The binder, a nanobody, covered a surface of helix and neighbouring loops on a U2A'/phosphoprotein 32 family A C-terminal domain-containing protein from Emiliania huxleyi. All structures and outcomes were computed, and none was checked by experiment.

Target: MSLEATIAQKTAGTDASEVLELVLDGVKASKVTGLNQFTKLKVLQLNGCGLTSLEEFPTLPNLQRLELADNALSDGLDHLQDAALMHLKASLPSLRELDMEGCAVAEEDAYRETVFEMLPQIKYLDGALAAARLLP

Starting nanobody: EVQLVESGGGVVQPGGSLRLSCAASGSTSNNNVRAWYRQAPGKQRELVALIVSTGNSASADSVKGRFTISRVNAKDTVYLQMNSLRPEDTALYYCYMLLHGEFSTSIYWGQGTLVTVSS

Backbone model:
Amino acid sequence: MSLEATIAQKTAGTDASEVLELVLDGVKASKVTGLNQFTKLKVLQLNGCGLTSLEEFPTLPNLQRLELADNALSDGLDHLQDAALMHLKASLPSLRELDMEGCAVAEEDAYRETVFEMLPQIKYLDGALAAARLLP
Amino acid sequence: EVQLVESGGGVVQPGGSLRLSCAASGSTSNNNVRAWYRQAPGKQRELVALIVSTGNSASADSVKGRFTISRVNAKDTVYLQMNSLRPEDTALYYCYMLLHGEFSTSIYWGQGTLVTVSS
Repeated sequence: MSLEATIAQKTAGTDASEVLELVLDGVKASKVTGLNQFTKLKVLQLNGCGLTSLEEFPTLPNLQRLELADNALSDGLDHLQDAALMHLKASLPSLRELDMEGCAVAEEDAYRETVFEMLPQIKYLDGALAAARLLP
Repeated sequence: EVQLVESGGGVVQPGGSLRLSCAASGSTSNNNVRAWYRQAPGKQRELVALIVSTGNSASADSVKGRFTISRVNAKDTVYLQMNSLRPEDTALYYCYMLLHGEFSTSIYWGQGTLVTVSS
């Protein structure tokens, strides 16, 4: 079932602007689409979806937790810095928790340092706390 | 059909400033992302800065603290204020718009405006 069809099925009978959590784990997709109307969404799970790109990620102003474990996010930290993290920084201002464990990008040297530098809003990466995020 | 028109490029000495503008025409919604990309001779096109509809922005580390992206939604216009310019900032600068639809996105590019930083 496509990402579009799964979103429609899971939110049938509910106004998209009132949905707070959405679990789309295992739904095959190369990029994230169809979520622009979910303006109150706080939790989004997209584990194991085969995602290859975050550069067109929707603007979700209230999103606090994003799970992207076991996706196909690769091409090194330089590519991630060039577009994906910049896009997430601007699009997800409320983000506190990010999980990209099991993606090739998570195995790069300086991965944690780069992600926390580019996304200063997050507190947890792959379930582990950022020490710098604890300062007042 | 959306069209993007850049202006403000030119030749400037190192340490100087320029302000790029990009006006959008055609029917657009405010649900869009605006950005500036650049491409120097022999290099890949790279994202310089972007700004979402609510005004949140991000910029590349190479320009952080020197370049500021801003937008005026009432004019459908995005700006790039470039300060403390360096020779390595020499490039063709492209305006970019990502227009969000329900289950699709549309991407539009300007023709580019040349910025040359030389002594």

Numbering is sequential along each chain, and all substitutions were in the binder. Initially, its CDR2 and nearby residues lay against the target's helical patch from Ala83 to Ala90, while CDR3 reached target loop residues Gly34, Asn36 and Glu56.

N31D/S104D was predicted to be severely damaging. Asn31 in CDR1 had only grazed target Asn36, and Ser104 in CDR3 had no stable partner. The variant could not be placed reliably, and such sparse contacts did not explain why.

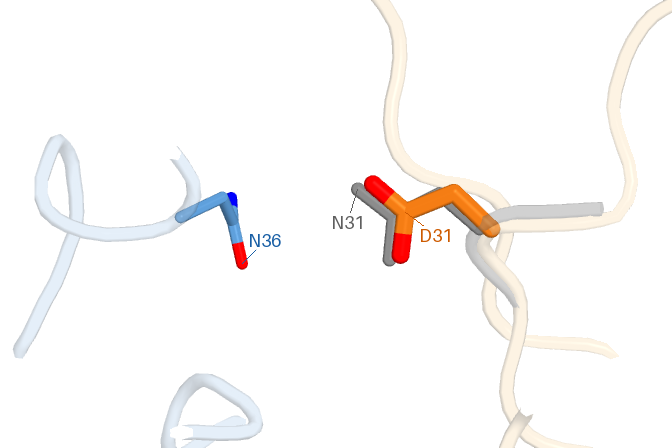
N31D near target Asn36, overlaid on the earlier pose, with the old side chain gray, the new one orange and target residues blue. Here and below, any dashes link polar atoms that lie close in one sampled model; the text follows the consensus of the predictions, so the two can differ.

With V33L/I107V, predicted affinity decreased. Val33 in CDR1 had rested on target His87, whereas the longer leucine only brushed His87 and Ser91. Val107 in CDR3 made firmer contact with target Glu56 than isoleucine had, so poorer fit at position 33 was one possible cause.

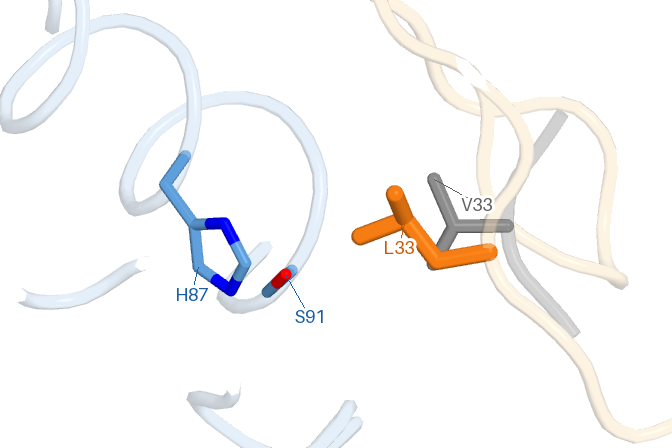
V33L with target His87 and Ser91.

N31L/H100D sharply decreased predicted affinity and yielded no reliable pose. His100 in CDR3 had lain against target Asn36. Exchanging its ring for a short, charged group may have disrupted that contact, although Leu31 also removed a polar group nearby.

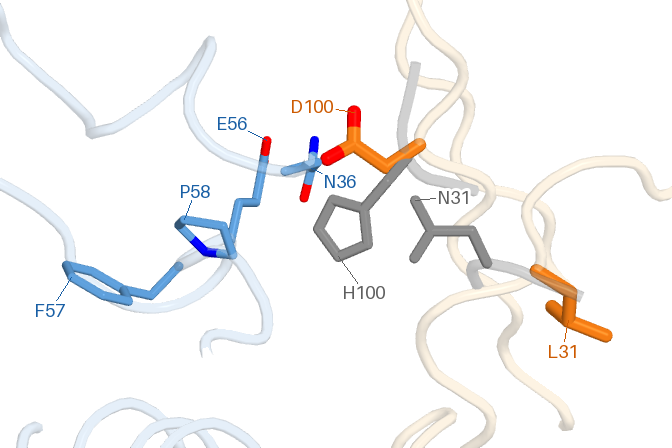
N31L/H100D on the earlier pose, with target Asn36, Glu56, Phe57 and Pro58.

V52I/T105I was also predicted to be highly damaging, leaving the pose uncertain. Isoleucine added bulk where Val52 in CDR2 met target Ala90. In CDR3, it removed the hydroxyl of Thr105, which had been hydrogen-bonded to target Glu56.

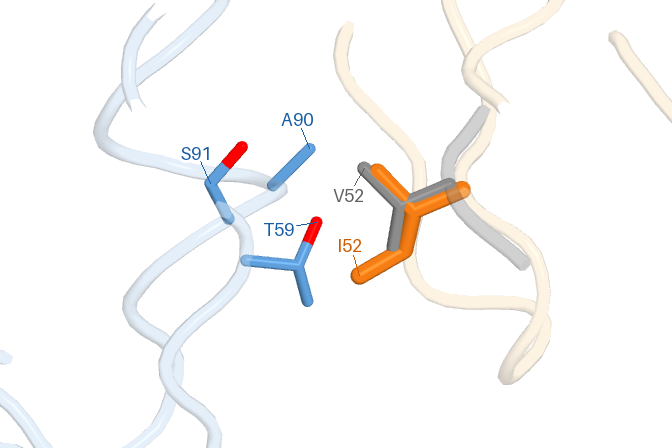
V52I on the earlier pose, with target Thr59, Ala90 and Ser91.

Predicted affinity decreased steeply for V52N/E102I, again without a dependable pose. A polar amide replaced the valine against target Ala90, plausibly a poor partner for a methyl group. Glu102 in CDR3 had only skimmed target Gly34, Asn36 and Gln37.

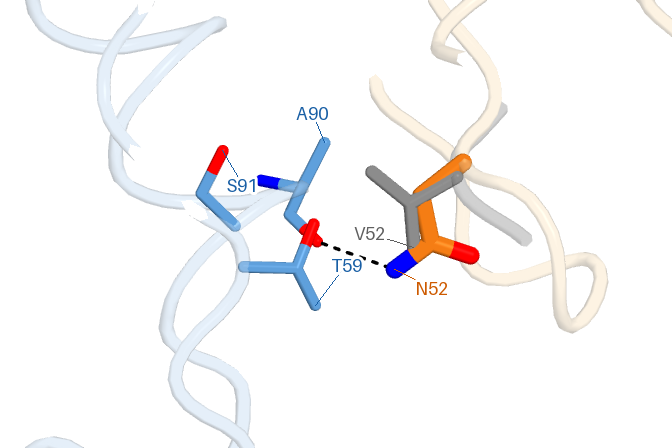
V52N with target Thr59, Ala90 and Ser91.

L50F/L98I was predicted to be strongly damaging. Leu50 in CDR2 had fitted against target Met86 and His87, and Leu98 in CDR3 against Glu56. Both replacements were hydrophobic, so the lack of a credible pose suggested that shape mattered at one or both sites.

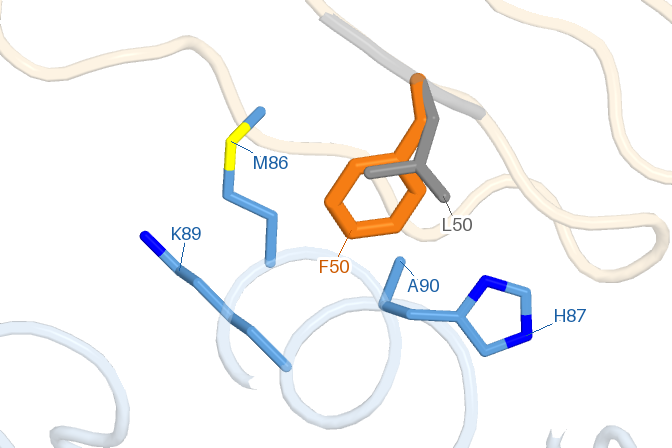
L50F on the earlier pose, with target Met86, His87, Lys89 and Ala90.

A58D/F103T caused a large decrease in predicted affinity, with no trustworthy pose. Ala58 in CDR2 had sat against target Met86 and Lys89, where a carboxylate might be costly to bury despite the lysine. Threonine also removed the CDR3 ring that had touched target Glu4 and Gly34.

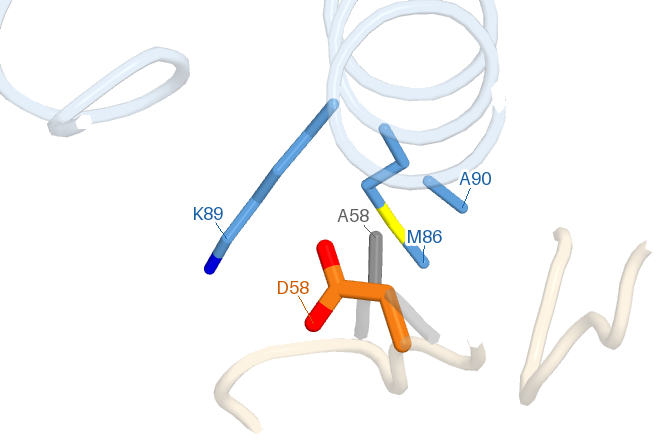
A58D with target Met86, Lys89 and Ala90.

E102P/T105S was predicted to be advantageous and became the running best. Pro102 settled against target Gln37, which glutamate had hardly reached. Ser105 hydrogen-bonded to target Asn36, whereas threonine had bonded to Glu56, and binder Ile107 now leaned on Glu56. Proline may have stiffened CDR3 in a suitable shape, but the two contributions could not be separated.

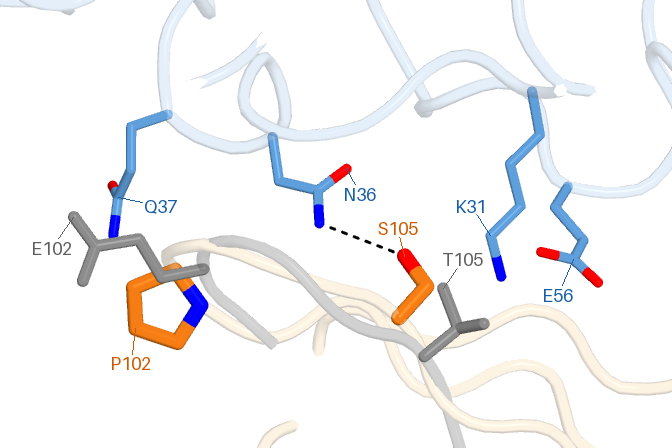
E102P/T105S with target Lys31, Asn36, Gln37 and Glu56.

On this new background, S57A/G101A decreased predicted affinity. Position 57 in CDR2 stayed in marginal contact with target Lys89 and Ala90, and Ala101 in CDR3 kept glycine's backbone hydrogen bond to target Asn36. Binder Asp61 even left the vicinity of the like-charged target Glu117. The contacts did not account for the decline, though the loop may have needed glycine's flexibility.

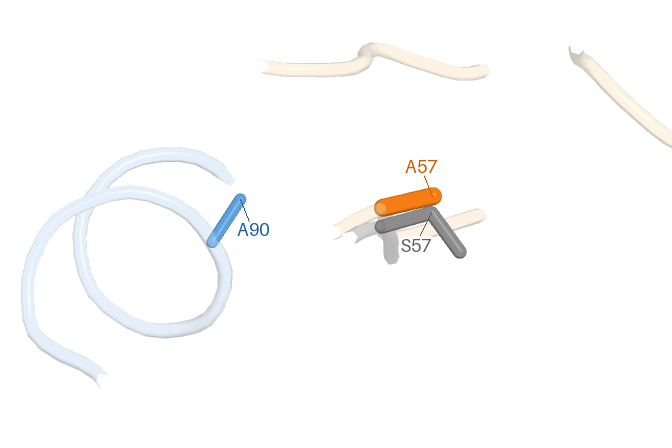
S57A with target Ala90.

L50N/I107L was predicted to be very damaging. Leu50 had spanned target Met86, His87 and Ala90, whereas asparagine offered a hydrogen bond to the Met86 backbone. Framework Leu47 also lost target Ala83. Since Leu107 still met target Glu56, lost hydrophobic packing on the helix seemed the likelier cause.

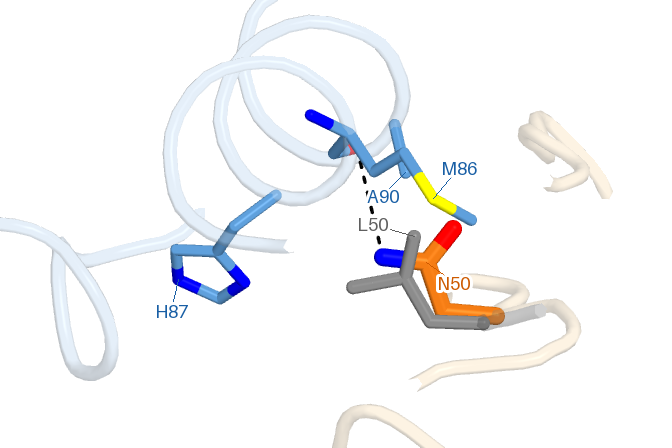
L50N with target Met86, His87 and Ala90.

For S59A/L98F, predicted affinity decreased greatly and the pose was unresolved. Ser59 in CDR2 had only a slight contact with target Met86. The larger phenylalanine may not have fitted where Leu98 met target Glu56.

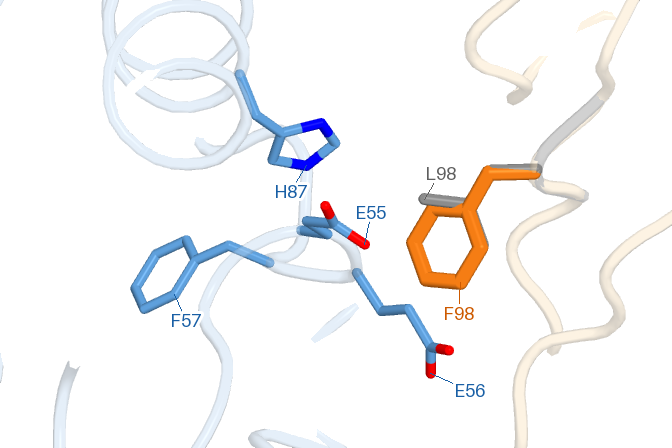
L98F on the earlier pose, with target Glu55, Glu56, Phe57 and His87.

Y96K/G101D was predicted to be heavily damaging. Lys96 in CDR3 lost tyrosine's faint contact with target Glu55 and formed no stable salt bridge. Asp101 retained the backbone bond to target Asn36, but the pose shifted, separating binder Leu50 from target Ala90 and binder Ala58 from target Lys89. Changes in CDR3 thus appeared to unsettle the helical contact.

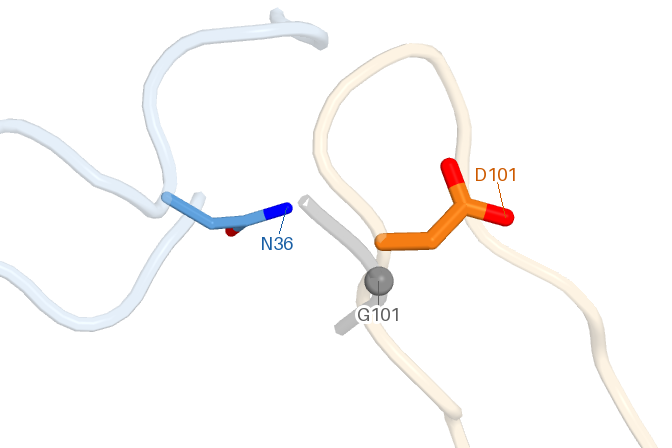
G101D with target Asn36.

S59R/G101R likewise produced a large decrease in predicted affinity, with no convincing pose. Long, charged side chains replaced small residues beside target Met86 and Asn36, and either could have crowded the interface.

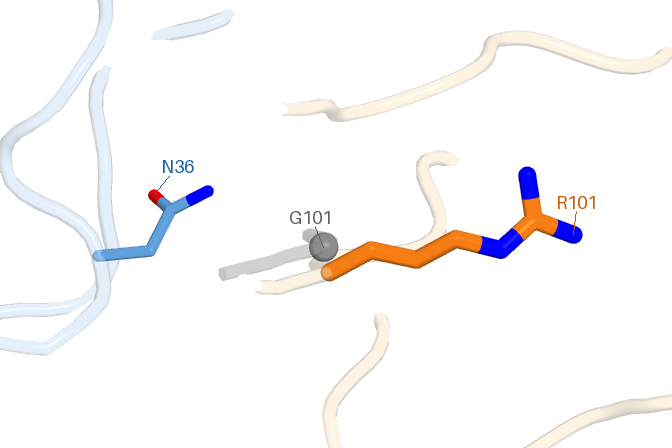
G101R on the earlier pose, with target Asn36.

V52N/L99N was predicted to be severely damaging. Asn52 kept valine's contact with target Ala90 and added a hydrogen bond to its backbone, but binder Asp61 approached target Asp82, a potentially repulsive pairing. Position 99 had no stable target contact before or after, although leucine may have supported CDR3 internally.

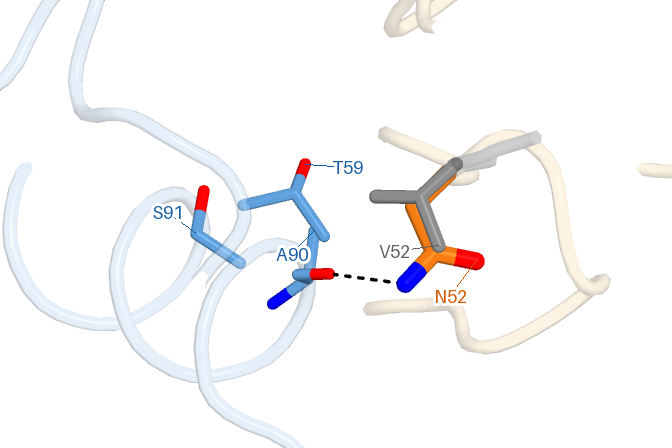
V52N with target Thr59, Ala90 and Ser91.

T54A/F103Y increased predicted affinity and was carried forward as the running best. Neither threonine nor alanine at CDR2 position 54 engaged the target steadily. Phe103 had by then formed a backbone-to-backbone hydrogen bond with target Gly34, whereas Tyr103 only grazed Gly34 and Gln37. The contacts therefore left the gain unexplained.

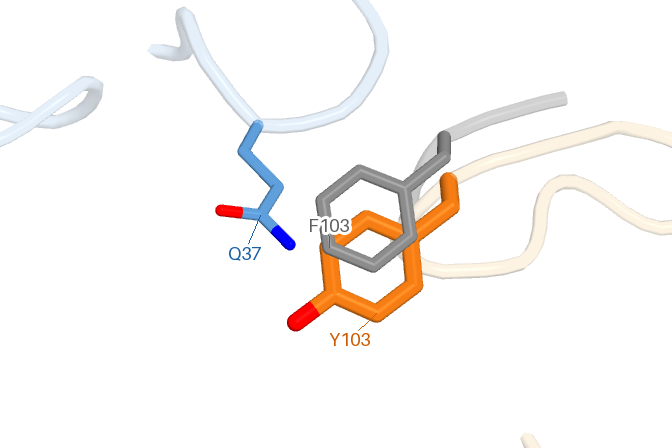
F103Y with target Gln37.

L98V/S104D was predicted to be damaging. Val98 still met target Glu56, binder His100 gained contact with it, and position 104 remained at the fringe of target Asn36. The shorter valine may have filled its space less well, or the added negative charge may have been unfavorable.

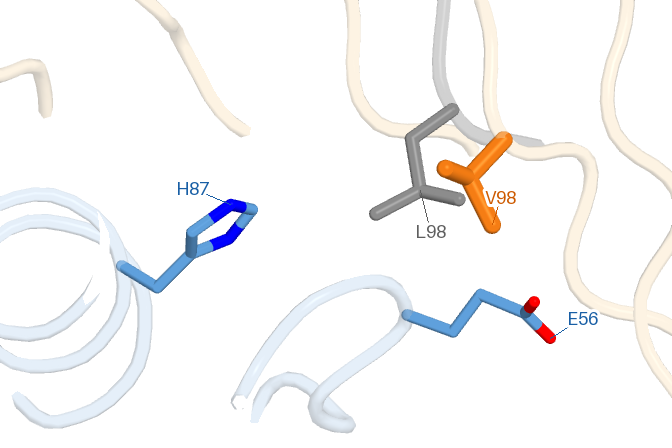
L98V with target Glu56 and His87.

Under N56V/I107V, predicted affinity decreased sharply. Asn56 in CDR2 had touched target Ala90 and Pro93, but valine kept only Ala90, and binder Leu50 lost target Met86. Val107 still reached target Glu56, so the visible losses lay on the CDR2 side.

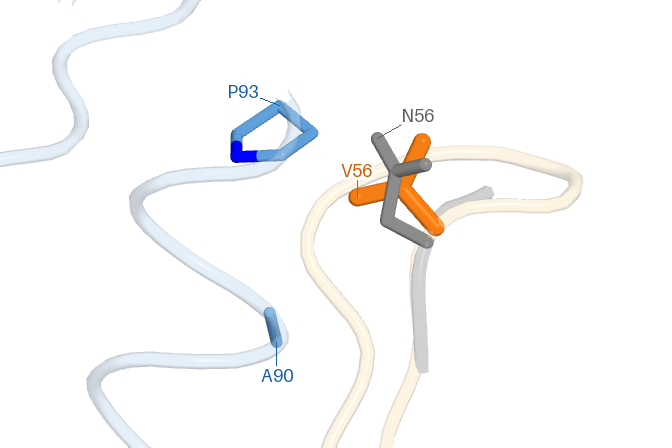
N56V with target Ala90 and Pro93.

R34M/N56V was predicted to be tolerated, leaving the running best unchanged. Binder position 34 in CDR1 had no stable target contact with either side chain, and Val56 this time preserved both target Ala90 and Pro93. Unless Met34 compensated, this suggested that the preceding decrease involved I107V, alone or in combination.

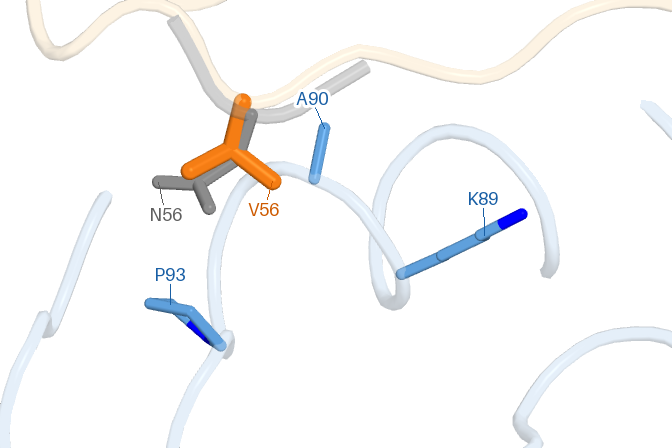
N56V with target Lys89, Ala90 and Pro93.

The best design overall carried T54A/E102P/F103Y/T105S. Its predicted affinity exceeded that of the start, and its interface was modelled with moderate confidence.

Final nanobody: EVQLVESGGGVVQPGGSLRLSCAASGSTSNNNVRAWYRQAPGKQRELVALIVSAGNSASADSVKGRFTISRVNAKDTVYLQMNSLRPEDTALYYCYMLLHGPYSSSIYWGQGTLVTVSS

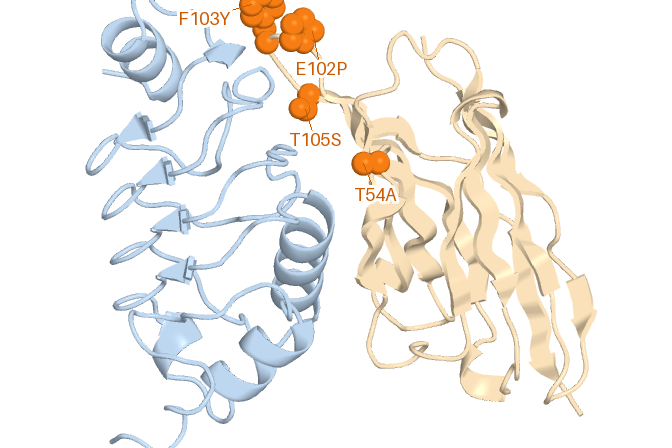
The final complex, with the target pale blue, the binder pale orange and side chains differing from the start as orange spheres.

On the target's helical patch of Ala83, Met86, His87, Lys89 and Ala90, the predictions favored small or medium aliphatic side chains: binder Leu47, Leu50, Val52 and Ala58. Variants with larger or more polar residues at 50, 52 or 58 fared much worse, even with new hydrogen bonds. Binder position 56, beside target Pro93, could accept asparagine or, in one pairing, valine.

At the target's loops, the predictions favored binder His100, the Gly101 backbone and Ser105 hydrogen-bonding to Asn36, Pro102 against Gln37, and Leu98 and Ile107 against Glu56, with an aromatic residue retained at 103. They argued against replacing Gly101, reshaping Leu98 or Ile107, and introducing charged side chains into CDR3. Because substitutions were always paired, these preferences remain inferences about individual positions.